Mutations in a minibinder against UPF0248 protein M1425_2629

The target is UPF0248 protein M1425_2629 from Saccharolobus islandicus.

Target sequence: MKIKDAVNMIRWKYREKIDDYVVIIIDRLTENGLKEISFSEIDDVDNNYLYLKSEENTVIPLHRVLMIKRKSDNALIWKR

Starting binder sequence: NDEILIEALKEFRKAKTYDAQEAVVNKYVYYLSTDPIFANVFLRVAASQARRDIEKGKLAKASSVMRIYELVKKIAAQ

In silico complex, binder last:
Amino acid sequence: MKIKDAVNMIRWKYREKIDDYVVIIIDRLTENGLKEISFSEIDDVDNNYLYLKSEENTVIPLHRVLMIKRKSDNALIWKR
Amino acid sequence: NDEILIEALKEFRKAKTYDAQEAVVNKYVYYLSTDPIFANVFLRVAASQARRDIEKGKLAKASSVMRIYELVKKIAAQ
């Protein structure tokens, strides 16, 4: 499953619990090179970019998304 | 190419007046006029920013961003 389809599936299927889902991205500014972004911050997605509601992280290239996790049970929902 | 777009959007976010926003558009006019993906992402972000400004009651800011949106559309249509 492509990352765009996975993101859209989660936003539709789990819209009532969207705060429980996160994307993990590559971020060279963090100590471990990873950053967690809540699905509640996702405005939209297309073939190339993840669009965020936050002014600080307006877009993320999809190739930087490594995995999607559920916070409540630490489940791996999708991986690259 | 992703890095140039990310920097352009960062500069646009920091621009608080129409004149500052127009300066950002002019700085990146080459990419806005020649790269449809670049232009489309910029337009989507500008539209989203204007919507959020309206939701927060910041109508003057939203008006400024919508003027920029129309300017970028004209540039991209050339």

All structures and effects on binding described here are computed predictions, not laboratory measurements.

1. Q: Does mutating binder arginine 13 to tyrosine and arginine 52 to glutamate strengthen binding? A: No, predicted binding weakens, so the starting design remains the parent sequence. Arg13 originally hydrogen-bonds to the target's Glu55 backbone and rests against Glu55 and Glu56, while Arg52 lies against target Lys53. The variant cannot be placed reliably, and neither mutation can be blamed alone.

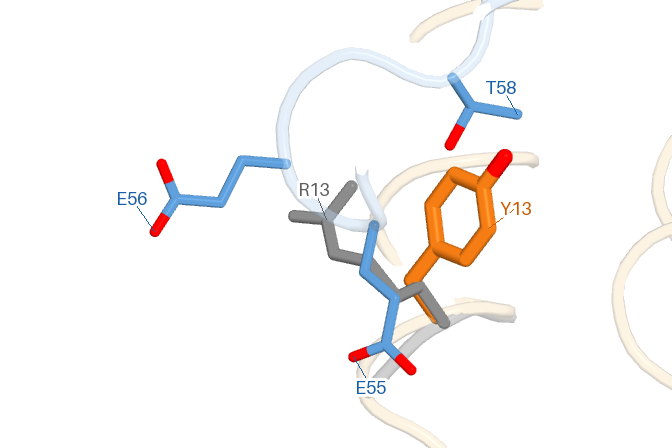
Arginine 13 to tyrosine, overlaid on the parent's pose near Glu55, Glu56 and Thr58, with the old side chain gray, the new orange and these target residues blue. Here and below, any dashes link polar atoms that lie close in one sampled model; the description keeps to bonds found in a majority of the models.

2. Q: If built, would the arginine 44 to glycine variant outbind the parent sequence? A: Probably not; it is predicted to fall short. From helix 3, Arg44 forms salt bridges with target Asp44 and Asp46 and leans on Tyr51. No dependable pose emerges, but glycine has no side chain to supply those interactions, which plausibly explains the loss.

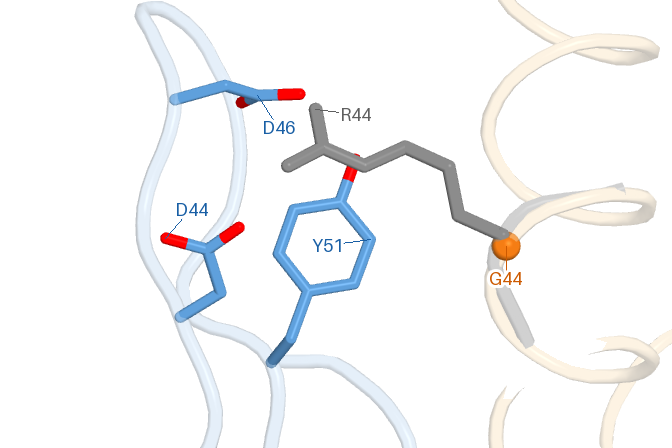
Arginine 44 to glycine, overlaid on the parent's pose beside target Asp44, Asp46 and Tyr51.

3. Q: Is aspartate 2 to methionine tolerated without loss of affinity? A: No, computed affinity drops. Asp2, in helix 1, hydrogen-bonds to target Tyr49 and His63 and sits against Tyr49 and Pro61. The variant's placement is uncertain, but methionine is probably a poor substitute for a hydrogen-bonding carboxylate.

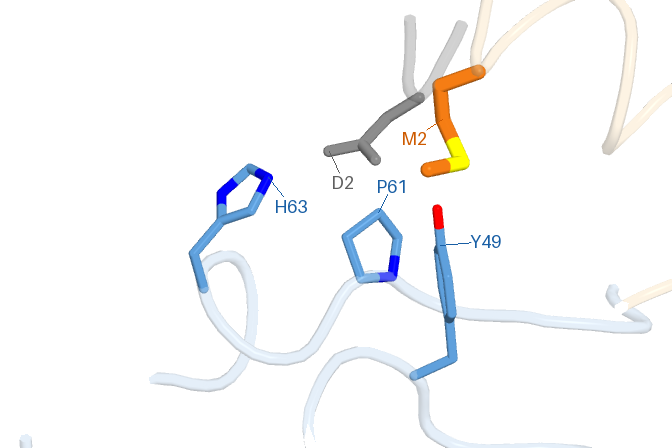
Aspartate 2 to methionine, with target Tyr49, Pro61 and His63.

4. Q: Could valine 41 to alanine give the binder a tighter hold? A: Yes, a far tighter predicted hold, and this variant becomes the parent sequence. Both side chains contact target strand residues Tyr49 and Tyr51. With alanine, binder Ile37 also meets target Asn48, and binder Asn40 hydrogen-bonds to target Asp46. The smaller residue may let helix 3 settle closer.

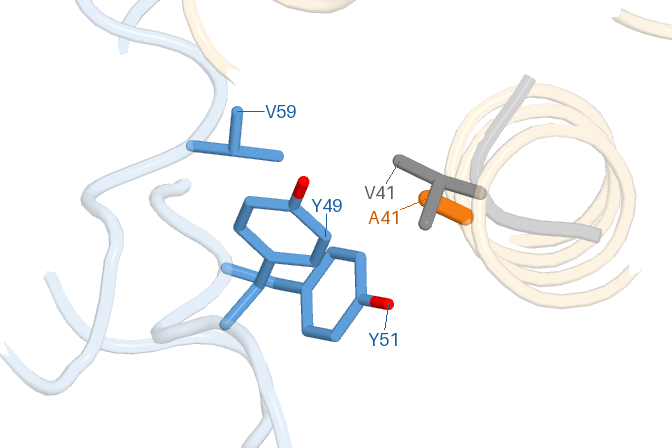
Valine 41 to alanine, with target Tyr49, Tyr51 and Val59.

5. Q: If leucine 9 to alanine and serine 48 to glycine were the only changes, would binding remain the same? A: No, it is expected to increase, and both mutations are kept. Leu9 touches target Thr58 and Val59, whereas Ala9 reaches only Thr58. Gly48 gives up serine's hydrogen bond to target Asp43, but binder Arg51 gains a salt bridge there. Binder Arg44 adds contact with target Asp46 and a hydrogen bond to the target's Val45 backbone. Neither mutation can take sole credit.

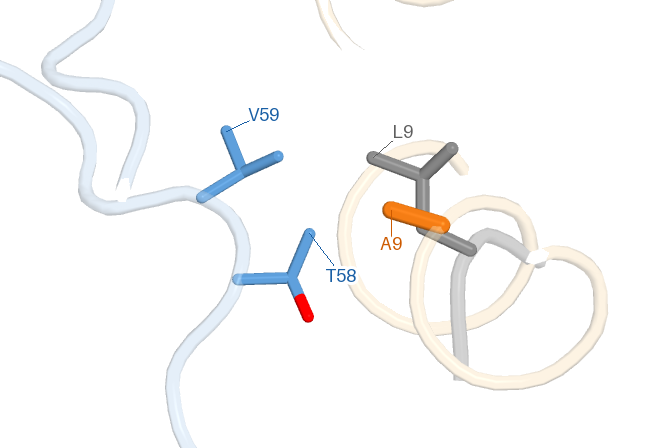
Leucine 9 to alanine, with target Thr58 and Val59.

6. Q: Does glycine 48 to arginine strengthen the binder's grip? A: No, modelled binding is much weaker. Where glycine only grazes target Asp43, arginine presses against it and hydrogen-bonds to its backbone. However, binder Arg13, Arg51 and Arg52 lose their respective interactions with target Leu52, Asp43 and Lys53, suggesting that the bulky newcomer displaces better contacts.

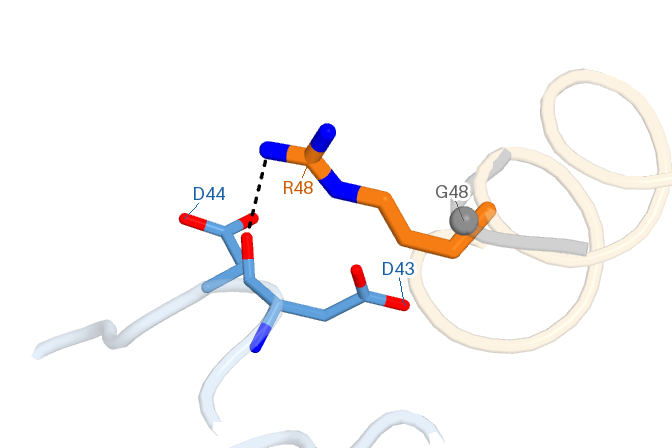
Glycine 48 to arginine, with target Asp43 and Asp44.

7. Q: Would a variant built with alanine 41 to arginine and arginine 44 to lysine beat the parent sequence? A: Probably not; it is predicted to fall far short, with no trustworthy pose. Arginine may crowd target Tyr49 and Tyr51 where alanine fits, and lysine may not reproduce Arg44's bonds to target Asp44, Val45 and Asp46. These effects cannot be separated.

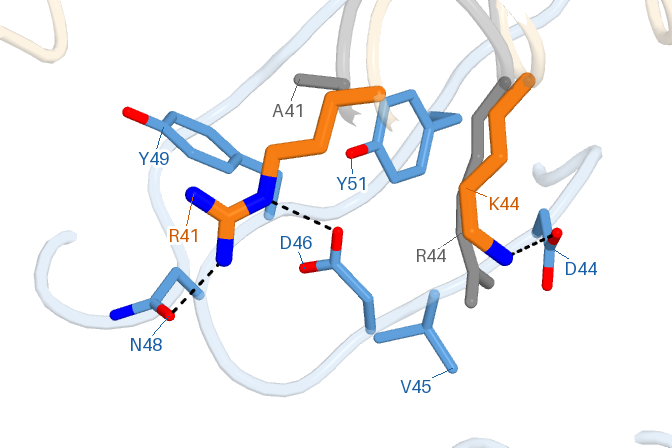
Alanine 41 to arginine and arginine 44 to lysine, with target Asp44, Asp46, Tyr49 and Tyr51.

8. Q: Is binder valine 45 to asparagine tolerated without loss of affinity? A: Yes, predicted affinity is about unchanged, though the mutation is not kept. The position trades contacts with target Tyr51 and Thr58 for Val59, while binder Ala9 and Arg44 lose packing against target Thr58 and Asp46, respectively. This packing appears somewhat adaptable.

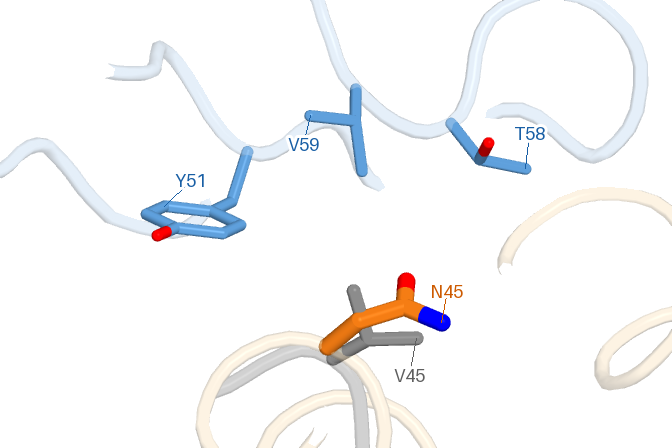
Valine 45 to asparagine, with target Tyr51, Thr58 and Val59.

9. Q: Could alanine 9 to serine tighten the hold? A: No, the computed hold stays similar, and alanine remains. Ala9 rests on target Thr58, whereas serine merely brushes Thr58 and Val59. Binder Val45 also leaves Thr58, so packing against that threonine seems to matter little.

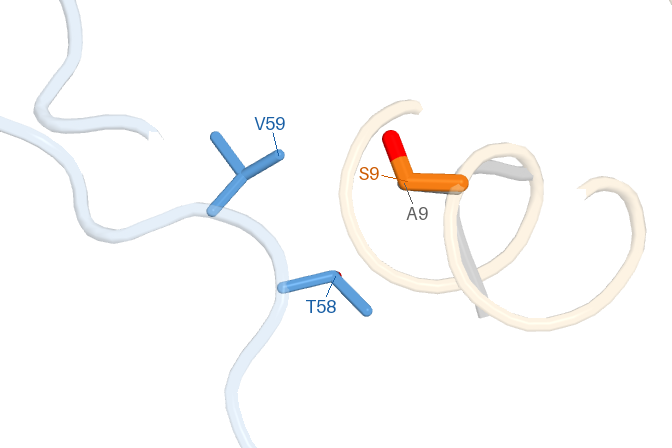
Alanine 9 to serine, with target Thr58 and Val59.

10. Q: If lysine 10 to arginine were the only difference, would binding remain the same? A: Yes, roughly, according to the prediction, and the parent sequence stands. Lysine skims target Glu55 and Glu56, and arginine skims only Glu56, although binder Leu5 gains contact with target Val59. Exchanging positive residues at the interface's edge probably alters little.

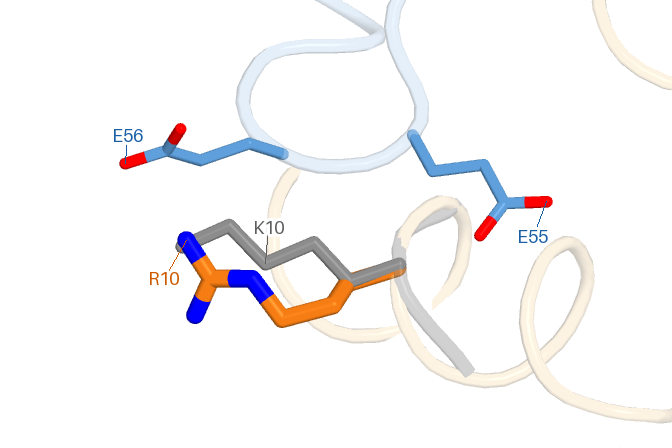
Lysine 10 to arginine, with target Glu55 and Glu56.

11. Q: Does aspartate 2 to leucine strengthen binding? A: No, predicted binding weakens sharply. Leucine still lies against target Tyr49 and Pro61 but cannot make aspartate's hydrogen bonds to Tyr49 and His63. Binder Glu3 also loses its salt bridge to target Arg64, and binder Ile6 leaves target Pro61. Nonpolar contact apparently cannot replace the polar bonds.

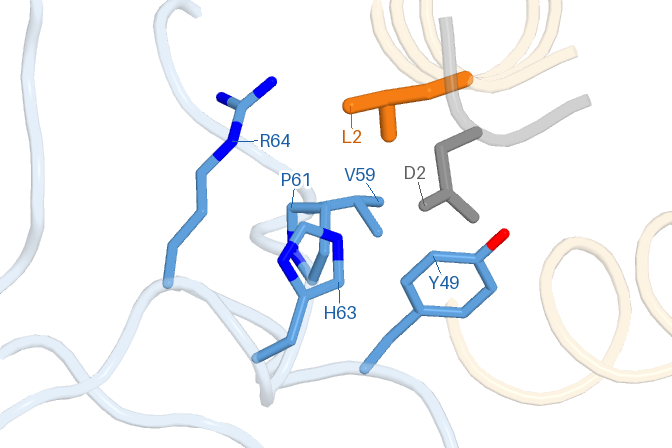
Aspartate 2 to leucine, with target Tyr49, Pro61, His63 and Arg64.

12. Q: Assuming the leucine 5 to arginine variant were built, would it beat the parent sequence? A: Most likely, yes; modelled binding improves, and the mutation is carried forward. Arginine preserves leucine's contact with target Tyr49 and adds a hydrogen bond to it, a likely source of the gain. Binder Ile6 picks up target Val59, while binder Glu3 and Ala9 lose their respective contacts with target Arg64 and Thr58.

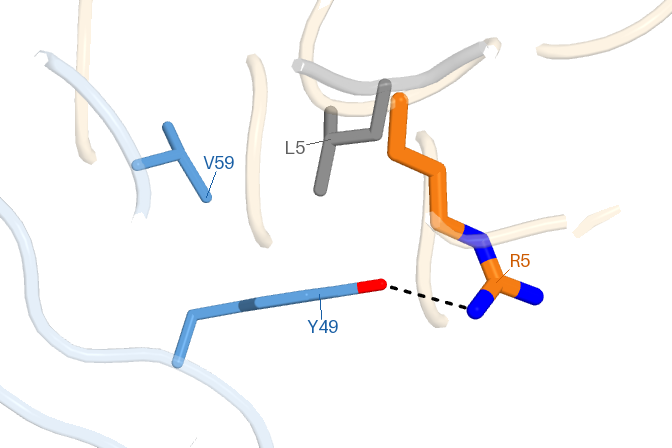
Leucine 5 to arginine, with target Tyr49 and Val59.

13. Q: Are aspartate 2 to methionine and arginine 44 to glutamate tolerated together? A: No, much of the predicted affinity is lost, and the bound arrangement is unclear. Methionine removes the group that bonds to target Tyr49 and His63, while glutamate would bring negative charge toward target Asp44 and Asp46. Repulsion may therefore compound the cost seen for methionine alone.

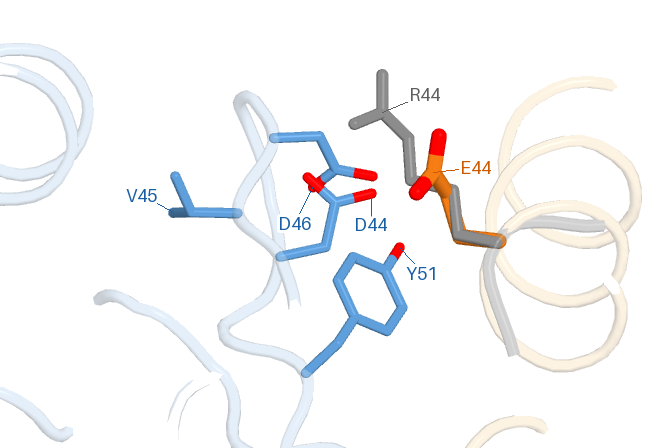
Arginine 44 to glutamate, overlaid on the parent's pose beside target Asp44, Val45, Asp46 and Tyr51.

14. Q: Could aspartate 2 to tyrosine give a tighter hold? A: No, the modelled hold is far looser. Tyrosine maintains contact with target Tyr49 and Pro61 but, despite its hydroxyl, forms neither of aspartate's hydrogen bonds. Together with methionine and leucine, it suggests that this site prefers a short, charged acceptor.

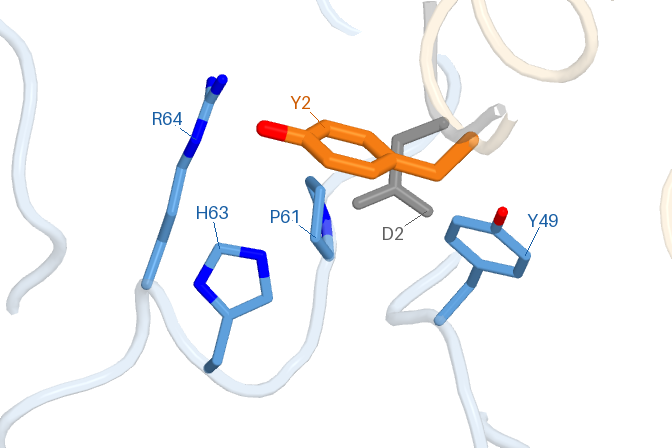
Aspartate 2 to tyrosine, with target Tyr49, Pro61, His63 and Arg64.

15. Q: If arginine 13 to alanine were the only difference, would binding remain the same? A: No, it is predicted to increase, giving a new parent sequence. Arg13 here hydrogen-bonds to the target's Lys53 backbone and touches Glu55 and Thr58; alanine instead meets Glu56 and Asn57. Target Asn57 gains hydrogen bonds with binder Gln49 and the Ala9 backbone, and replaces Thr58 as a partner of binder Val45. Binder Lys16 loses its salt bridge to target Glu55. Removing bulk may let this target loop nestle between helices 1 and 3.

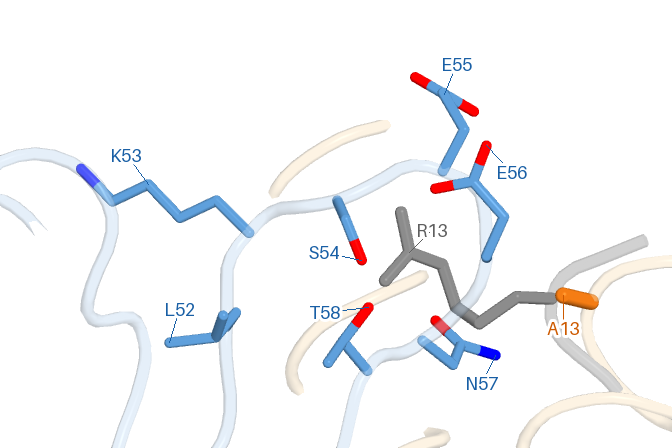
Arginine 13 to alanine, with target Leu52 through Thr58.

16. Q: Does valine 29 to isoleucine strengthen binding? A: No, computed binding stays roughly where it is, and valine is retained. The position lies in helix 2, where neither side chain makes lasting contact with the target.

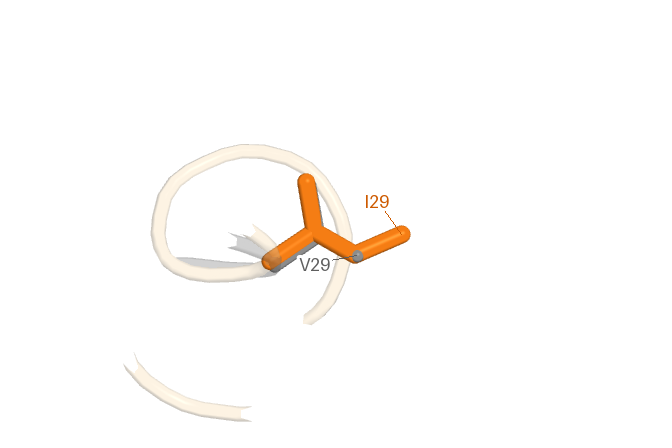
Valine 29 to isoleucine, with no target residue near enough to show.

The best design overall is variant 15, predicted to bind far better than the start. It carries leucine 5 to arginine, leucine 9 to alanine, arginine 13 to alanine, valine 41 to alanine and serine 48 to glycine.

Final binder sequence: NDEIRIEAAKEFAKAKTYDAQEAVVNKYVYYLSTDPIFANAFLRVAAGQARRDIEKGKLAKASSVMRIYELVKKIAAQ

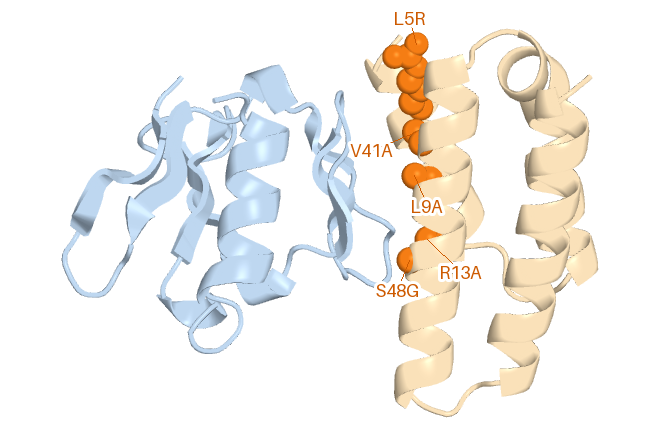
The final complex, with the target pale blue, the binder pale orange and side chains that differ from the start as orange spheres.

Against this target, the predictions favor two charged binder anchors: aspartate at position 2, bonding to target Tyr49 and His63, and arginine at 44, pairing with target Asp44 and Asp46. Arginine at 5 adds a bond to target Tyr49, while binder Arg51, Arg52 and Lys56 complement the target's acidic Asp43 and Glu55.

Elsewhere, the predictions favor small binder residues: alanine at 41 against the target's tyrosines, alanine at 13 beside its Asn57 loop, and, as a pair, alanine at 9 with glycine at 48. Positions 9, 10, 29 and 45 tolerate modest substitutions. The changes to avoid are larger nonpolar or aromatic residues at 2, loss of arginine at 44, and a bulky arginine at 48 or, less certainly, at 41.